Student: The target is a DUF1493 family protein from Alphaproteobacteria: MKTDFEHWLAAQFGETGPFTLFILLMKIGADDAVPLKSSYAHLIGDDMTWAEMRRLLDSAGTAWDGVAFFVGLGHAGGPLVDETARRRLRDVEADVKADPLTLNRGRFFDREGRHLQIDETAA

The starting design is a 70-residue minibinder: MISEEEYREALEQGEKIAKILAEFYGVDLSDVTIEIVKDEDGRIWSIIDLKGKRKIDWLEFSDDLDRLLR

Structure prediction before any mutation:
Amino acid sequence: MKTDFEHWLAAQFGETGPFTLFILLMKIGADDAVPLKSSYAHLIGDDMTWAEMRRLLDSAGTAWDGVAFFVGLGHAGGPLVDETARRRLRDVEADVKADPLTLNRGRFFDREGRHLQIDETAA
Amino acid sequence: MISEEEYREALEQGEKIAKILAEFYGVDLSDVTIEIVKDEDGRIWSIIDLKGKRKIDWLEFSDDLDRLLR
């Protein structure tokens, strides 16, 4: 059975082809969501399972409750070059820290790969 | 400039991630390369390459976000 993550990945890849995925690990509190660690990866296929992704996220060694994904594309399509991806990740980090509603511009999943939505009433 | 300590720490983390990726995709660890770089903001990255044997090139985690953003 495919998770929300796997449905999203297939749809995203079908729309754009290969892309850069920005990844923010989050701790979800009662009134906030706080970034813990971040990274990026270049996805050149659509077949990563949630189990594989979760294992990679867990390798960061932090107790995360949710994960936010954002998409980056080069000007001609395809993944960003690494130097650009690292700078864009910095921007994503700053935007999320300044305004947690930024998470709604990406895709937010819990530990089971189920879609989460950040509620405006918490802001 | 990456110090010896910074390089060693980044490599250790990169090796943990590389081992997981190699296990998931059935890639011999000898086919995985790890490059350690320092970006403009002083963050140290482990860049993992499976030498074209998989559909996802690599996944890398930066240092703790709170530490980098303070």
């Amino acid at each position: 059975m495919k998770t929300d993550f796997e449905h999203w990945l297939a749809a995203q890849f079908g729309e754009t082809g290969p892309f850069t995925l920005f990844i923010l690990l989050m701790k979800i509190g009662a009134d906030d969501a706080v970034p813990l660690k971040s990274s990026y990866a270049h996805l050149i296929g659509d077949d990563m399972t949630w189990a594989e992704m979760r294992r990679l996220l867990d390798s960061a060694g932090t107790a995360w409750d949710g994960v936010a994904f954002f998409v980056g594309l080069g000007h001609a399509g395809g993944p960003l070059v690494d130097e650009t991806a690292r700078r864009r990740l910095r921007d994503v980090e700053a935007d999320v820290k300044a305004d947690p509603l930024t998470l709604n511009r990406g895709r937010f999943f819990d530990r089971e790969g189920r879609h989460l939505q950040i509620d405006e009433t918490a802001a | 400039m990456i110090s010896e300590e910074e390089y060693r720490e980044a490599l250790e983390q990169g090796e943990k991630i590389a081992k997981i990726l190699a296990e998931f995709y059935g890639v011999d660890l000898s086919d995985v390369t790890i490059e350690i770089v320092k970006d403009e903001d002083g963050r140290i990255w482990s860049i993992i390459d499976l030498k074209g044997k998989r559909k996802i090139d690599w996944l890398e985690f930066s240092d703790d976000l709170d530490r980098l953003l303070r």

Where do they meet?

Tutor: The binder's first helix lies against the target's Glu52, Arg55 and Leu56. Its third strand and flanking loops follow the target's strands, while its Asp41, Arg43 and Trp45 meet the target helix bearing Arg86, Arg90 and Glu93. All structures and outcomes here are computed, not measured.

Student: What does D66K do in the first round?

Tutor: It ranks worse, so the start remains the running best. The binder's Asp66 only grazes the target's Pro35 and Leu36, and with lysine the complex cannot be modelled reliably, leaving the cause unclear.

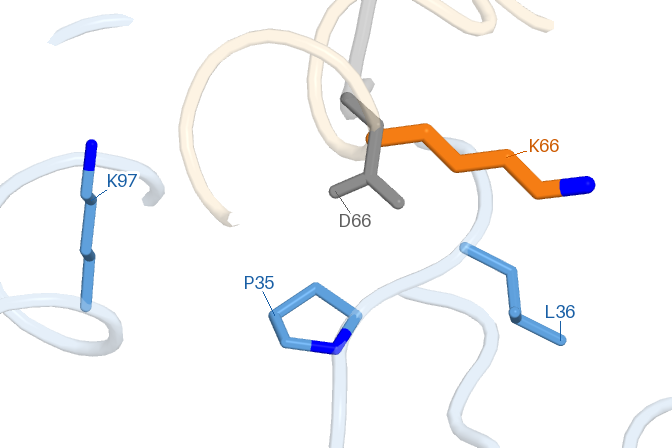
D66K near the target's Pro35, Leu36 and Lys97, with the old side chain gray, the new one orange and target residues blue. Each close-up shows one of several predicted models, with close polar atoms joined by dashes; only those that persist from model to model count as bonds in the text.

Student: And F24I, in the first helix?

Tutor: It is predicted to bind more tightly and is carried forward. Isoleucine keeps phenylalanine's contacts with the target's Glu52 and Leu56 but drops Arg55, and binder Ile56 now meets target Ala41. A smaller hydrophobic group may let the surfaces settle together.

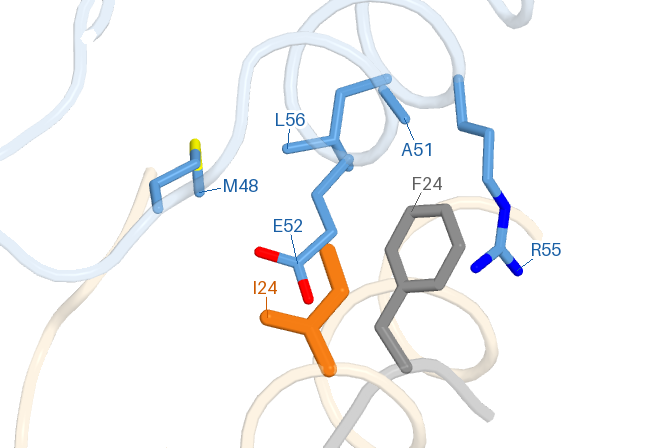
F24I beside the target's Glu52, Arg55 and Leu56.

Student: What about E60D, in the third strand?

Tutor: The mutation is predicted to be neutral and is not kept. Glutamate has no lasting target contact. Aspartate brings a backbone hydrogen bond to target Ser39, and binder Asp39 pairs with target Arg90, without evident benefit.

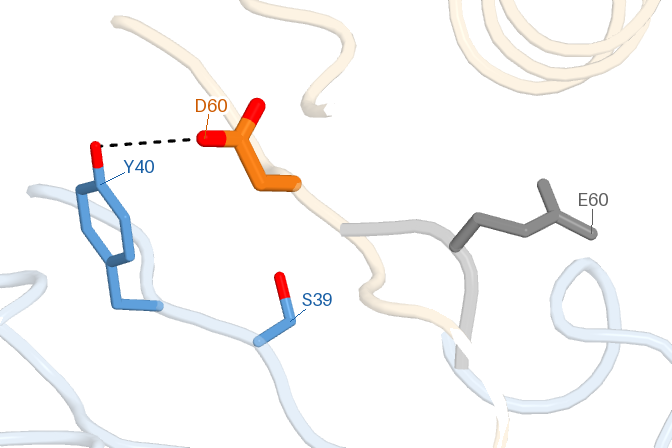
E60D near the target's Ser39 and Tyr40, with the old binder laid onto the new pose.

Student: D57V, on the same strand?

Tutor: It ranks about the same, so aspartate stays. Valine removes a negative charge near target Asp82 and rests against target His42, but binder Ile56 loses target Ala41. These effects may cancel.

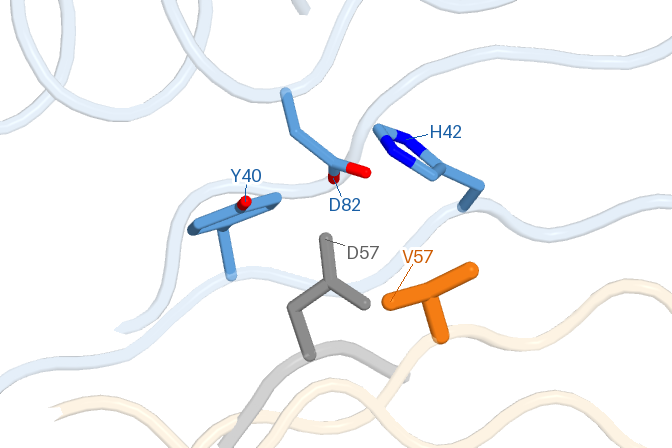
D57V with the target's Tyr40, His42 and Asp82.

Student: How does the loop mutation E40Q fare?

Tutor: No real change is predicted, and it is set aside. Glutamate only brushes target Arg87 at this stage, and glutamine finds no steady partner. Binder Tyr25 also loses contact with target Met48.

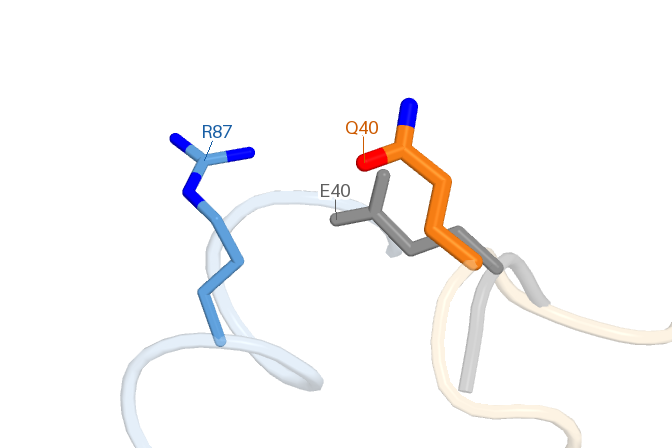
E40Q beside the target's Arg87.

Student: What happens with L59A, in the third strand?

Tutor: It gives a predicted gain and joins the running best. Leucine hardly reaches target Ser39, whereas alanine makes a backbone hydrogen bond to it and both contacts target Tyr40 and pairs with its backbone. The binder's Trp58 also gains a hydrogen bond to target Ser39 and contact with target Met53. Closer strand pairing is a plausible explanation.

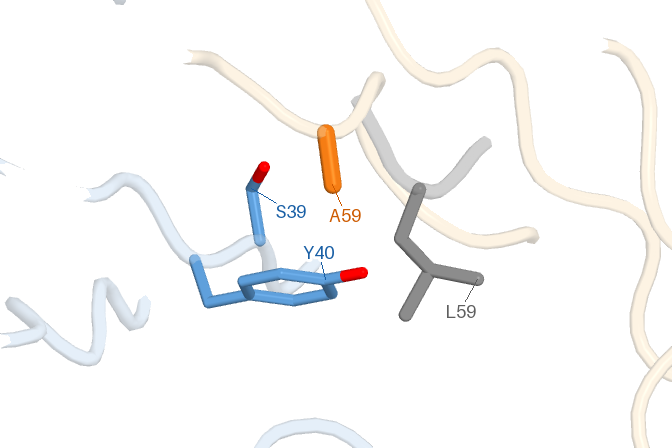
L59A near the target's Ser39 and Tyr40, with the old binder laid onto the new pose.

Student: And I24F, restoring the original residue?

Tutor: That is predicted to be deleterious, so isoleucine stays. Phenylalanine again adds target Arg55 to the contacts with Glu52 and Leu56, but binder Trp58 loses its hydrogen bond to target Ser39. Both directions suggest that the ring fits less well despite touching more.

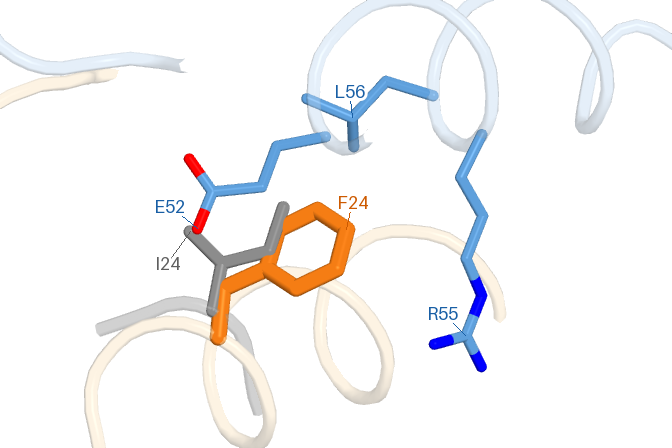
I24F beside the target's Glu52, Arg55 and Leu56.

Student: What about D64Y, in the loop after the third strand?

Tutor: It is predicted to bind more weakly. Aspartate skims the target's Leu36 and Lys37, and tyrosine leans on Lys37. However, binder Leu65 loses its packing and backbone pairing with target Leu36, and binder Trp58 its bond to target Ser39. The ring may displace the loop.

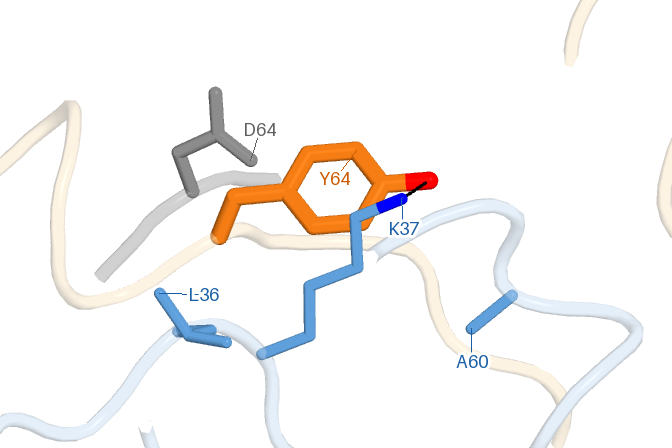
D64Y with the target's Leu36, Lys37 and Ala60.

Student: F61L, back in the strand?

Tutor: This ranks better and becomes the running best. Phenylalanine spreads across the target's Leu25, Lys37 to Ser39, Leu57 and Ala60. Leucine trades that packing for backbone hydrogen bonds to Lys37 and Ser38. Target Lys37 also gains a backbone hydrogen bond from binder Ser62 and a salt bridge with binder Asp64, although binder Trp58 and Ala59 lose their hydrogen bonds to target Ser39. Less bulk may let this end of the strand approach the target.

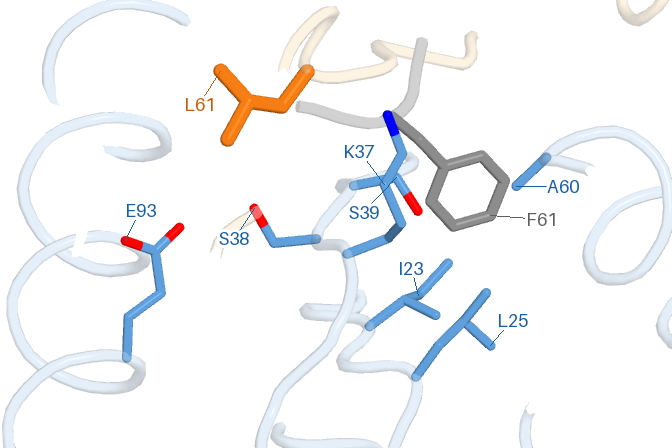
F61L among the target's Leu25, Lys37, Ser38, Ser39 and Ala60.

Student: What does K55R do, just before that strand?

Tutor: It is predicted to be neutral, so lysine remains. Arginine keeps the backbone hydrogen bonds with the target's Ile44 and Gly45 but loses the salt bridge to its Asp47.

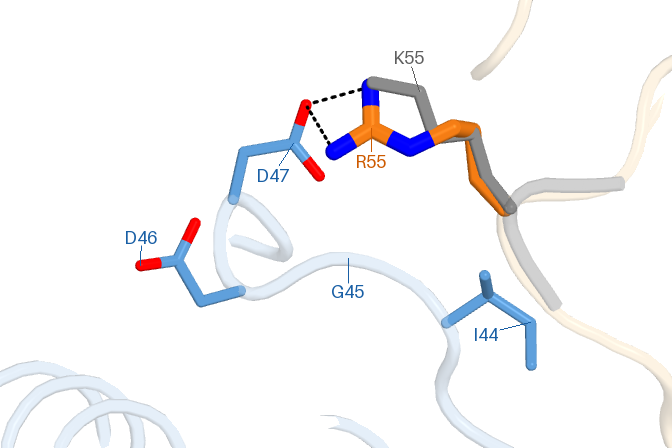
K55R near the target's Ile44, Gly45 and Asp47.

Student: And K55V, which removes the charge?

Tutor: Again the ranking hardly moves, and lysine remains. Valine keeps the same backbone bonds without the salt bridge, suggesting that the backbone matters more here than the charge.

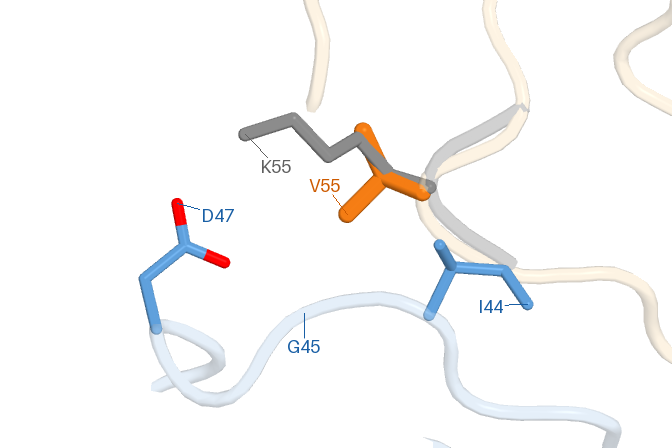
K55V near the target's Ile44, Gly45 and Asp47.

Student: How about L65F, in the C-terminal loop?

Tutor: That is a predicted loss. Leucine nestles among the target's Pro35, Leu36, Lys37, Ser38 and Glu93 and pairs with the Leu36 backbone. Phenylalanine retains only Pro35, and binder Leu61 and Ser62 lose their backbone bonds to the target. The ring is probably too bulky for this niche.

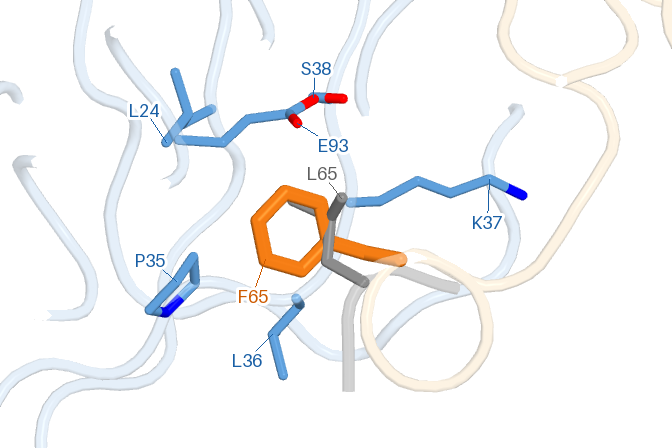
L65F among the target's Pro35, Leu36, Lys37, Ser38 and Glu93.

Student: R43S, in the second strand?

Tutor: Weaker binding is predicted. Arginine lies against target Arg90 despite their like charges and forms a salt bridge with target Glu93. Serine scarcely reaches Arg90 and loses the bridge, and binder Glu40 loses its own to target Arg87. New contacts, including binder Asp39 with target Arg86, apparently do not compensate.

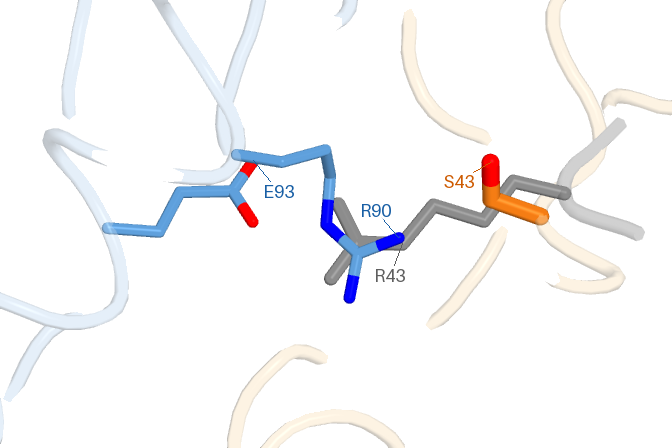
R43S beside the target's Arg90 and Glu93.

Student: What happens with L21Y, in the first helix?

Tutor: It ranks far worse. Both residues touch target Leu56, but the binder shifts: its Lys55 leaves the target's Ile44, Gly45 and Asp47 for His42 and Asp82. The larger, more polar ring may push the binder out of alignment.

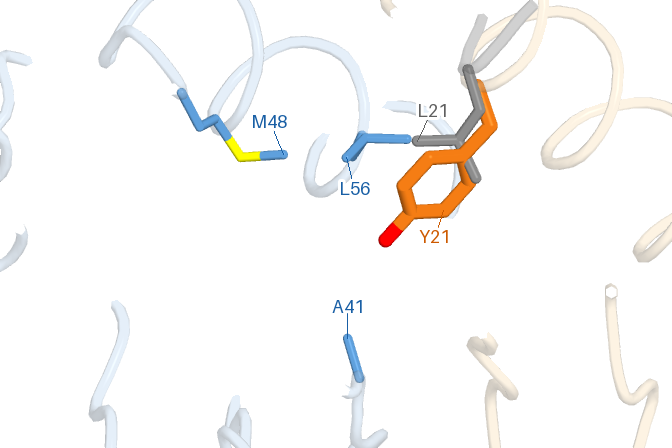
L21Y with the target's Ala41, Met48 and Leu56.

Student: And D66I?

Tutor: Predicted binding is about unchanged, so aspartate stays. Isoleucine turns a glancing contact with target Leu36 into real packing, and binder Glu60 hydrogen-bonds to target Ser39. Possibly offsetting this, binder Asp64 loses its salt bridge to target Lys37, and binder Asp57 its packing against target His42.

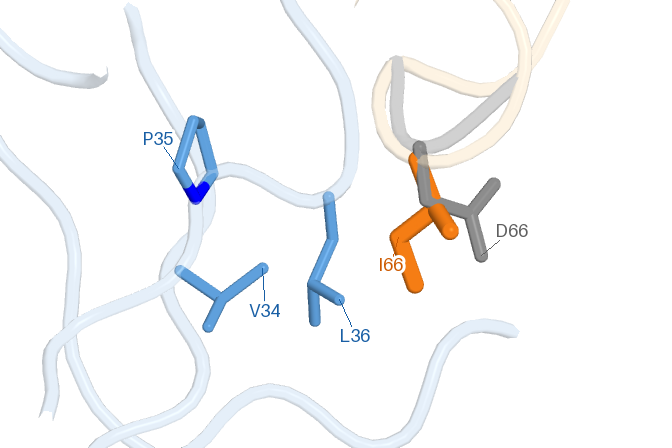
D66I near the target's Val34, Pro35 and Leu36.

Student: What about K16H, in the first helix?

Tutor: This round brings a large predicted loss. Lysine only grazes target Ser59, while histidine sits against it. Elsewhere, binder Leu61 loses its backbone pairing with target Ser38, and binder Ser62 and Asp64 their bonds to target Lys37. The local contact does not explain that disruption.

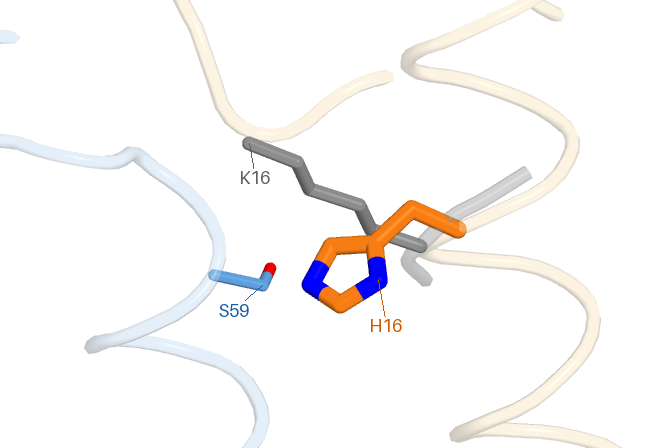
K16H beside the target's Ser59.

Student: And A59Y, in the third strand?

Tutor: It ranks about level, and alanine is retained. Tyrosine preserves the packing and backbone pairing with target Tyr40, adds contacts with target His42 and Asp82, and hydrogen-bonds to the latter. Since so large a residue is tolerated, small size alone cannot explain alanine's advantage over leucine.

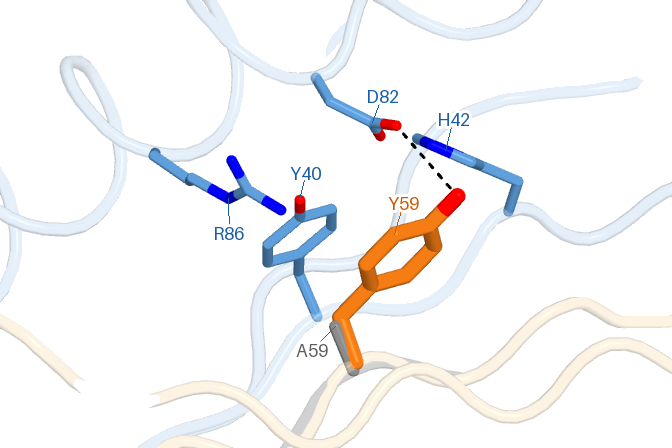
A59Y with the target's Tyr40, His42, Asp82 and Arg86.

Student: Which design is best overall?

Tutor: The one carrying F24I, L59A and F61L. It ranks far better than the start, and its interface is predicted with confidence.

Its sequence is: MISEEEYREALEQGEKIAKILAEIYGVDLSDVTIEIVKDEDGRIWSIIDLKGKRKIDWAELSDDLDRLLR

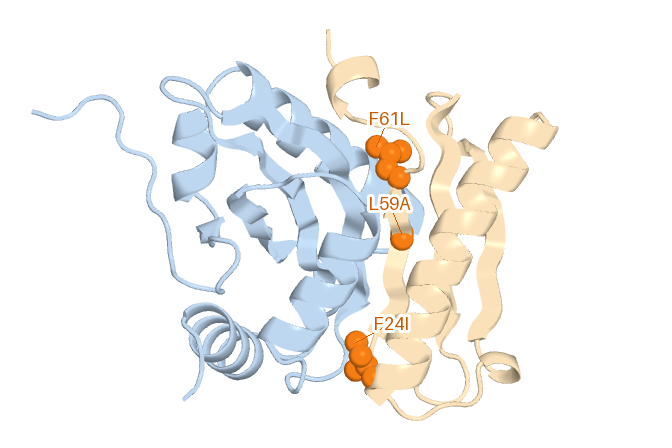
The final complex, with the target pale blue, the binder pale orange and side chains that differ from the start as orange spheres.

Student: So what does this target want from a binder?

Tutor: The predictions favor backbone pairing along the target's Leu36 to Gly45, supplied by binder positions 55, 57, 59, 61 and 65. Leucine is preferred to phenylalanine at 61 and 65. Position 59 accepts alanine or tyrosine, and 55 accepts lysine, arginine or valine.

They also favor aliphatic binder residues, Leu21 and Ile24, against target Leu56, and a long positive side chain at binder position 43 reaching target Glu93. The binder's Trp45 and Trp58 provide broad packing in the model, though no mutation tests them.

On the binder, they argue against tyrosine at 21 and histidine at 16 above all, and also against phenylalanine at 24, tyrosine at 64 and lysine at 66. Extra side-chain contact brings no predicted gain where the backbone pairing is disturbed.